# A nanobody against an elongation factor Tu-like protein

The target is an elongation factor Tu-like protein from Propionibacteriales, possibly a single domain of it: MTSMGKFIFEIRDAFDPLDGYEGDVTLAGVRVDYDGDSLAVGDTLLVPVSGGRTVRSTVAQFPLTSFTDRDLRAISVVGVTAADVLIGSRAERATD

The starting nanobody is: EVQLVESGGGLVQAGGSLRLSCVASGITFGKLAMAWYRQPPGNERDWVATIIGRVTSYADSVKGRFTVSRDNAKNTLYLQMNSLEPEDTATYYCWDNYRNIWGQGTLVTVSS

Folding the sequences together gives this model.
Amino acid sequence: MTSMGKFIFEIRDAFDPLDGYEGDVTLAGVRVDYDGDSLAVGDTLLVPVSGGRTVRSTVAQFPLTSFTDRDLRAISVVGVTAADVLIGSRAERATD
Amino acid sequence: EVQLVESGGGLVQAGGSLRLSCVASGITFGKLAMAWYRQPPGNERDWVATIIGRVTSYADSVKGRFTVSRDNAKNTLYLQMNSLEPEDTATYYCWDNYRNIWGQGTLVTVSS
């Protein structure tokens, strides 16, 4: 049963999380399409990497504490590093 | 100890340009979010622009006219304001998301 909505995120920068923040990488970028519930800690985010492959990452934290920009997001995830992330690619919440 | 100091405000005629600076001290200028806000006289503080790493985003009212940027070597955040309108009159504040700190503000007055 899949009850989670669509969440598509264009990755425009990726960098190591600041000290005291969770995850293996912070992804910065913009939402380009979404529906339903907001992305949440623990959700699976499918992140494109080199070689045409996609890795399953786990959302660990949202370092940006204000959402005054409707679409701007910073998302820290576990399971992929800054070096592997394709800047300009789109990550998607897994909907199984 | 972290401090943010804005500068570059002043009086400018409509259609003109102005460049604001925000100098950060006591912080290693990193890739975390910094932002510009503004408070028009008698109104609430409004978001203007944010920069996270190399990613920028803007309020609809300033898109195409304002550009946020930063110079890590100088620990300085900039706001380039072009095609200024009287509605841009406000005190402009620099904000650091990580530590939730604000500068003291710099006044911009745009005359018609």
């Amino acid at each position: 049963m899949t009850s989670m909505g669509k969440f598509i995120f264009e990755i425009r920068d990726a960098f190591d999380p600041l000290d005291g923040y969770e995850g293996d990488v912070t992804l910065a970028g913009v939402r380009v399409d979404y529906d339903g519930d907001s992305l949440a800690v623990g959700d699976t985010l499918l992140v494109p990497v080199s070689g045409g492959r996609t890795v399953r990452s786990t959302v660990a934290q949202f370092p940006l504490t204000s959402f005054t920009d409707r679409d701007l997001r910073a998302i820290s995830v576990v399971g992929v590093t800054a070096a592997d992330v394709l800047i300009g690619s789109r990550a998607e919440r897994a909907t199984d | 100890e972290v401090q943010l100091v804005e500068s570059g405000g002043g009086l400018v005629q409509a259609g003109g340009s102005l460049r604001l600076s925000c100098v950060a001290s006591g912080i290693t200028f990193g890739k975390l979010a910094m932002a510009w806000y503004r408070q028009p006289p008698g109104n609430e503080r409004d978001w203007v622009a944010t920069i996270i790493g190399r990613v920028t985003s803007y309020a609809d009212s300033v898109k195409g006219r304002f550009t946020v940027s930063r110079d890590n070597a100088k620990n300085t955040l900039y706001l380039q304001m072009n095609s200024l309108e009287p509605e841009d009159t406000a005190t402009y504040y620099c904000w650091d998301n990580y530590r939730n700190i604000w500068g003291q503000g710099t006044l911009v007055t745009v005359s018609s």

Residues are numbered sequentially along each chain, without an antibody numbering scheme. The site spans target strands bearing R12, D13, F15, A28 and L72, and loops around L18–Y21 and P63–R70. The binder's CDR2 lies mainly over the strands, and its CDR3 meets the loops.

All structures, and all verdicts on whether binding rises, falls or holds, come from computation rather than measurement. Each mutant is built on and compared with the reference, the best design so far.

## CDR2 and the target strands

S57->N, in CDR2, is predicted to make the binder inferior to the reference. Asparagine keeps serine's hydrogen bond to target D69 but loses its packing on L72. Binder I52 also leaves target F15, while binder L32 gains Y21. The amide seems to add nothing that offsets these losses.

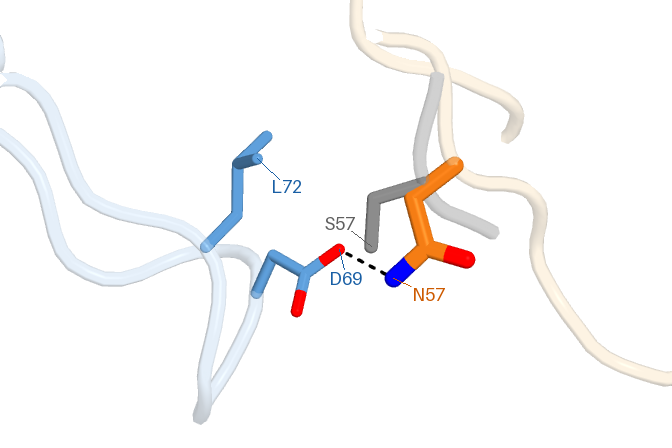
S57->N beside target D69 and L72, with the old side chain gray, the new one orange and the target blue. In every panel, a dashed line is a polar contact in that particular model; a bond that most other predictions lack is treated as absent in the text.

With I52->V and R54->N, both in CDR2, the binder is expected to bind more avidly. The shorter valine keeps target A28 and L72 but does not reach F15. Asparagine trades arginine's salt bridge with target D13 for a hydrogen bond, preserving the backbone bond and packing. Neither substitution can be credited separately, and both pass into the new reference.

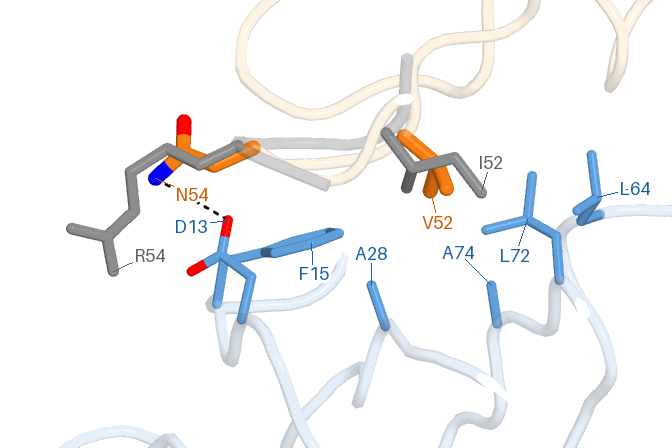
I52->V and R54->N with target D13, F15, A28 and L72.

For S57->D, the modelled interface is better than the reference's. Serine hydrogen-bonds to target D69, whereas aspartate forms a salt bridge with R70 and packs on L72. Binder W47 shifts from target T68 and D69 to F67 and R70, Y37 gains F67, and N97 loses its bond to the P63 backbone. Since the similarly sized asparagine fares worse, the negative charge probably matters. D57 is carried forward.

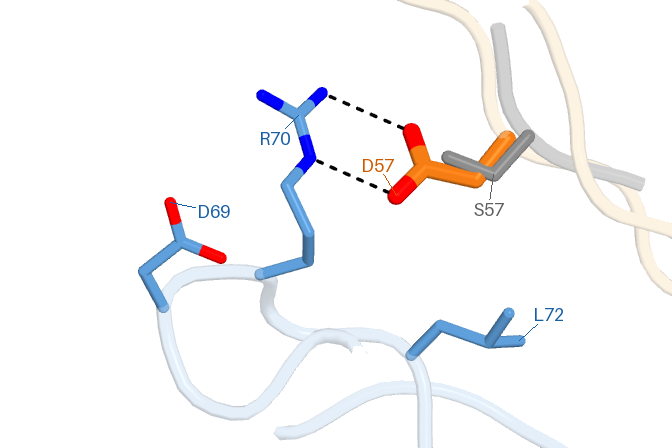
S57->D among target D69, R70 and L72.

## The hydrophobic surface and its edges

L32->V, in CDR1, leaves predicted binding about level with the reference. Both side chains pack on target L18, so a smaller aliphatic group apparently suffices for that contact. L32 stays.

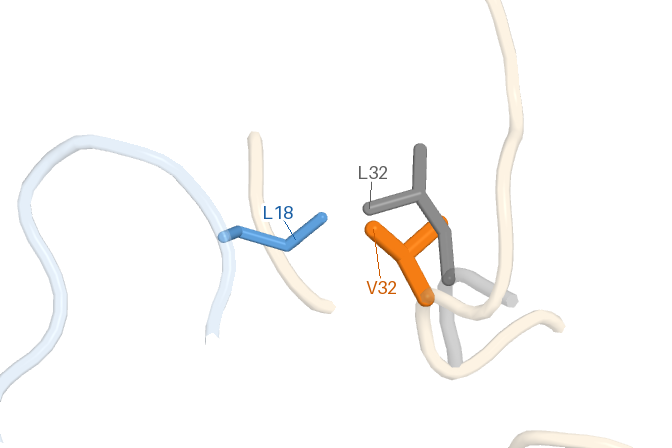
L32->V next to target L18.

With N54->L and Y58->F in CDR2, the binder is expected to bind much as before. Leucine loses a hydrogen bond to target D13 but keeps the packing and backbone bond. Position 58 still bonds to target R70 through its backbone, and binder V52 loses L72. Backbone bonds need no particular side chain, which may explain the tolerance. Neither substitution is kept.

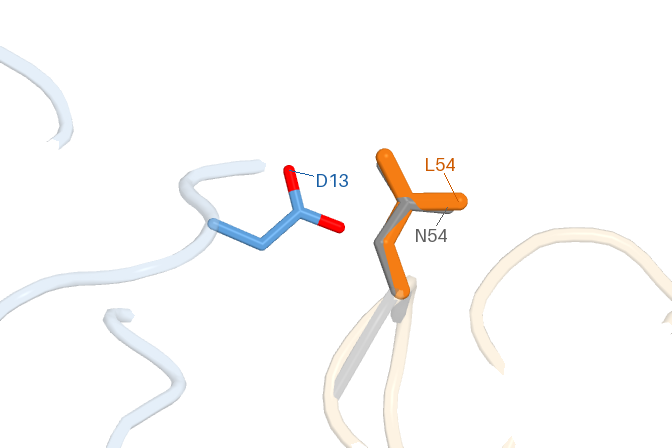
N54->L beside target D13.

For A35->Y in CDR1 with V52->L in CDR2, the computed interface is far worse. Tyrosine packs on target F67, which alanine only grazes. Leucine keeps A28 and exchanges L72 for F15, L64 and A74. Meanwhile, binder W47 and T50 lose F67, and V55 loses G29. The added bulk may displace well-seated neighbours, though either substitution could be responsible.

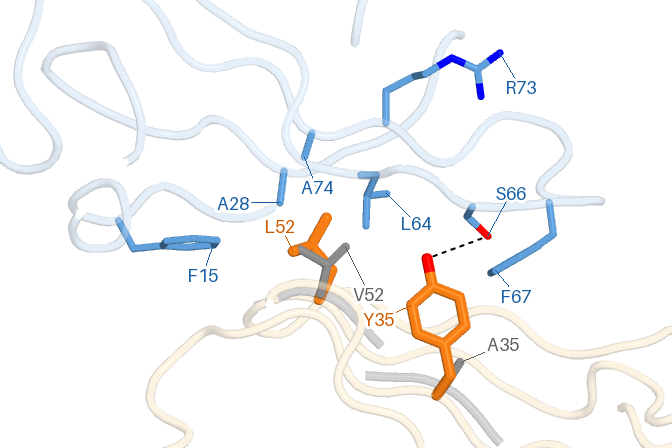
V52->L and A35->Y with target F15, A28, L64, F67 and A74.

## The target loops

N97->D, in CDR3, is predicted to leave the binder on par with the reference. Asparagine now only brushes target P63–S66, while aspartate packs on L64 and hydrogen-bonds to T65 and S66. The cost of stripping water from a carboxylate may cancel the gain. The reference is unchanged.

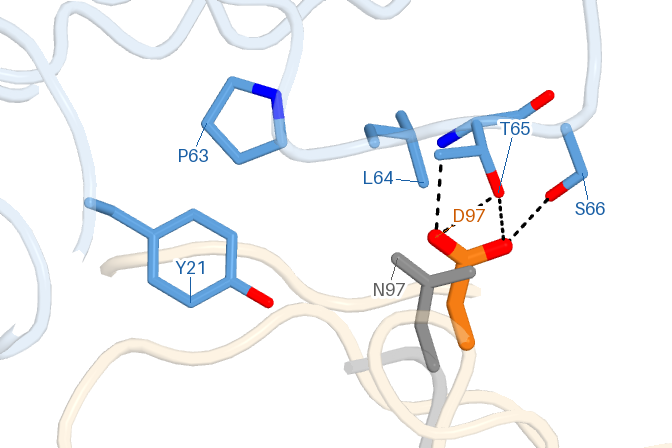
N97->D against the target loop from P63 to S66.

With D57->W, the binder is expected to bind far less avidly. The indole packs on target V30 and L72, but the R70 salt bridge disappears. Binder W47 also loses R70, V55 loses G29, and V52 trades L72 for F15. Hydrophobic bulk seems a poor replacement for the charge pair.

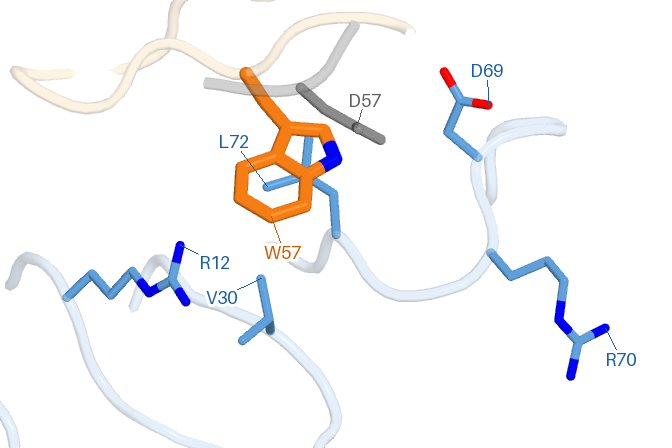
D57->W with target V30, R70 and L72.

For Y98->R, in CDR3, the modelled interface roughly equals the reference's. Like tyrosine, arginine packs on target Y21 and bonds to the D19 backbone, plausibly because it too combines a nonpolar stretch with a donor tip. It adds L18, while binder D57 loses L72. Y98 remains.

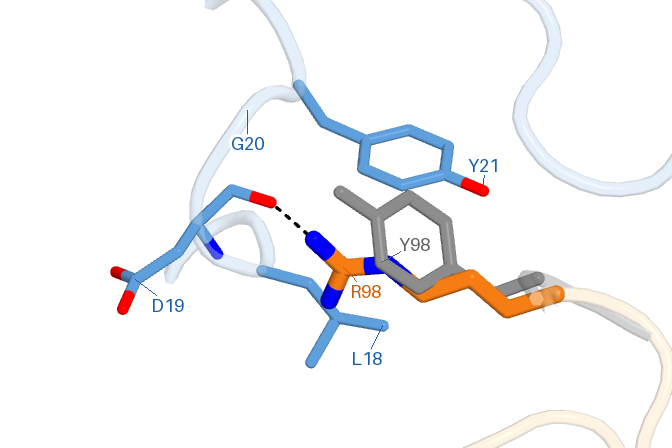
Y98->R beside target L18, D19 and Y21.

Together, N54->R, N97->D and Y98->R are predicted to make the binder superior to the reference. R54 keeps the packing and backbone bond to target D13, but drops asparagine's other hydrogen bond and forms no salt bridge. D97 bonds to target S66, R98 adds L18, and binder L32 now also reaches Y21 and P63. Binder K31 loses a salt bridge with D13, Y37 loses F67, and D57 loses L72.

Each CDR3 substitution is about neutral alone, so the gain may come from R54 or from the combination, perhaps through the broader packing of L32. All three are carried forward.

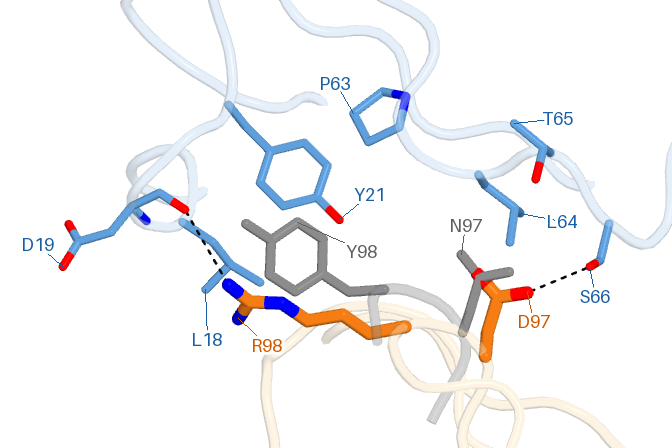
Y98->R and N97->D with target L18, D19, Y21 and the P63–S66 loop.

## CDR1 and CDR2 across the site

With L32->I and A33->V in CDR1, the binder is expected to bind less avidly. Isoleucine keeps target L18 but gives up Y21 and P63. Valine packs on L64, which alanine hardly reaches. Binder V52 gains A28, and R98 loses L18. Branching near the backbone may limit the reach of position 32, but its effect cannot be separated from that of V33.

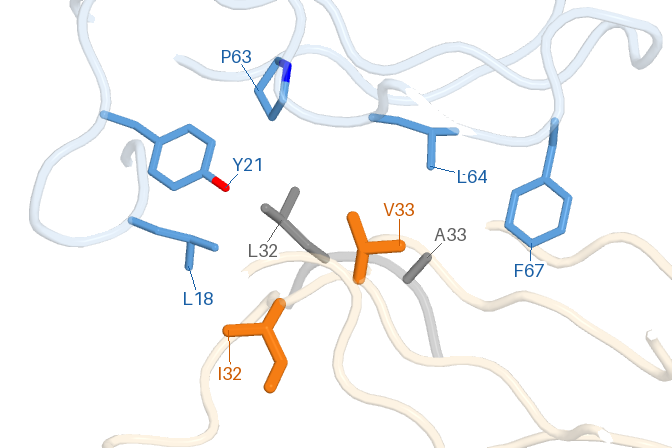
L32->I and A33->V with target L18, Y21, P63 and L64.

For A35->Y combined with G53->S and D57->N in CDR2, the computed interface is worse. Tyrosine packs on target S66, and serine turns glycine's faint contacts into a hydrogen bond with D13 and packing on F15. N57 abandons the R70 salt bridge for D69 and L72. Binder W47 moves from F67 and R70 to D69, K31 loses F15, and Y37 and T50 bond to T68 and D69, respectively. The lost charge pair is a plausible cause, though not isolated here.

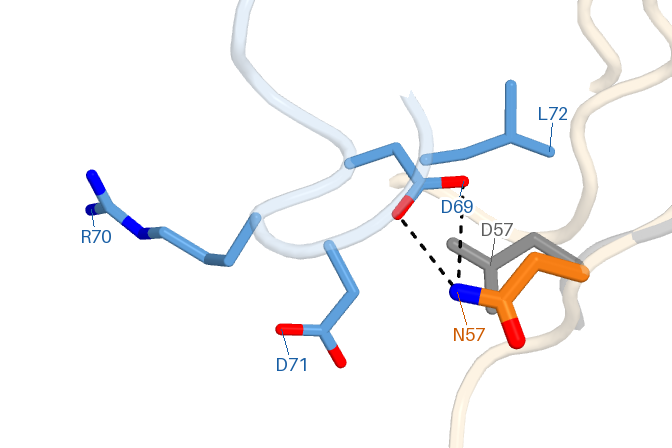
D57->N near target D69, R70 and L72.

D57->F is predicted to make the binder far inferior to the reference. The ring packs on target R70 but cannot form a salt bridge. Binder Y58 loses its backbone bond to R70, and V55 loses G29 and L72. As with tryptophan, an aromatic group seems to unsettle the surrounding CDR2.

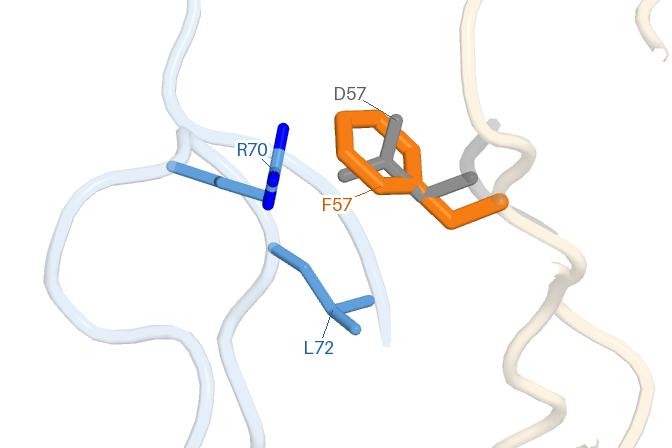
D57->F against target R70 and L72.

With Y58->L, the binder is expected to bind about as well as before. The backbone bond to target R70 survives, although binder R98 loses its bond to D19. Position 58 again appears to work through its main chain. Y58 is retained.

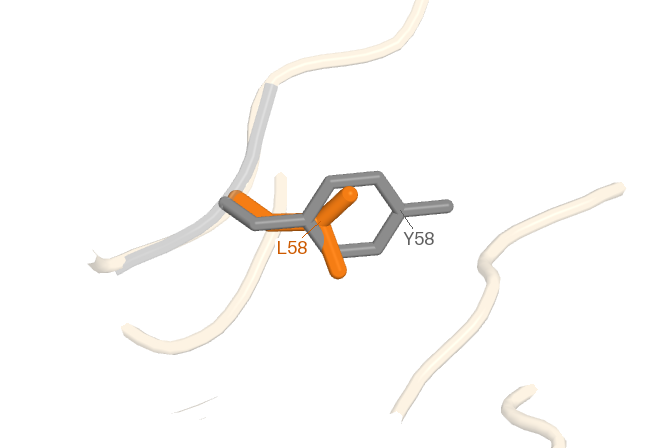
Y58->L, with no target residue close enough to be drawn.

## The surface around P63 and L72

For L32->F, V52->A and D97->S together, the predicted interface is far worse. In the reference, these positions pack on target L18, Y21 and P63, pack on L72, and bond to S66, respectively. The mutant cannot be placed reliably on the target, so its contacts offer no explanation.

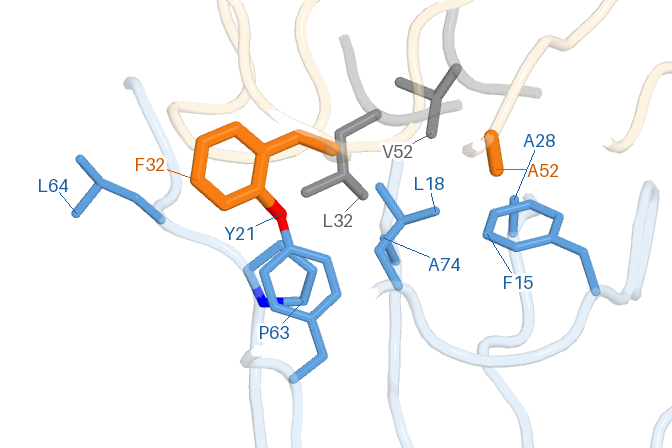
L32->F and V52->A with target F15, L18, Y21, A28 and P63.

T50->W in CDR2 with D97->Q is predicted to make the binder far inferior. Tryptophan keeps threonine's contacts with target F67 and L72 and adds L64. Glutamine exchanges the S66 bond for one to the P63 backbone and packs on L64. Binder V52 moves from L72 to L64, L32 loses P63, and R98 loses L18. Crowding around L64 may be the cause, with neither substitution tested alone.

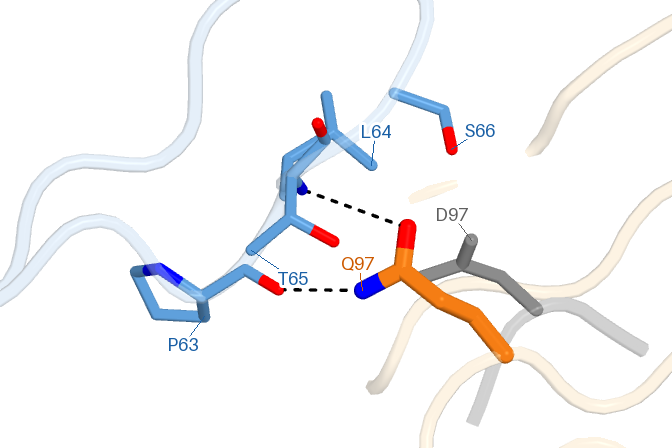
D97->Q along target P63, L64, T65 and S66.

## What this target wants

The best design carries I52->V, S57->D, N97->D and Y98->R, with position 54 back at arginine. It is predicted to bind far better than the starting nanobody, with a confidently modelled interface.

Its sequence is: EVQLVESGGGLVQAGGSLRLSCVASGITFGKLAMAWYRQPPGNERDWVATIVGRVTDYADSVKGRFTVSRDNAKNTLYLQMNSLEPEDTATYYCWDDRRNIWGQGTLVTVSS

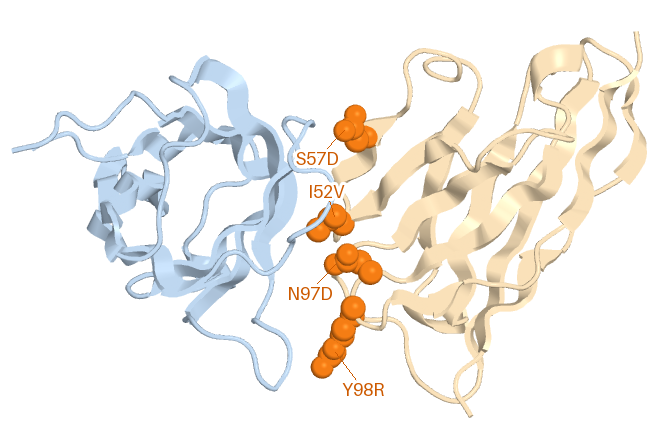
The final complex, with the target pale blue, the binder pale orange and side chains that differ from the start as orange spheres.

The predictions most clearly favor aspartate at binder position 57, paired with target R70. Around it, they favor keeping W47 on target F67 and R70, and the compact T50, V52 and V55 on L72, with V55 also covering R12, A28 and G29.

Toward the other loops, the favored combination has binder L32 spanning target L18, Y21 and P63, D97 bonding to S66, and R98 meeting L18, D19 and Y21. Binder K31 and W95 add packing on F15 and F67. Positions 54 and 58 bond through their backbones and appear more tolerant of side-chain changes.

The predictions disfavor aromatic residues at 57. They also caution against added bulk at 35, 50 and 52, although that evidence comes only from combined substitutions. On this surface, a new contact seems worth little if it displaces the existing packing.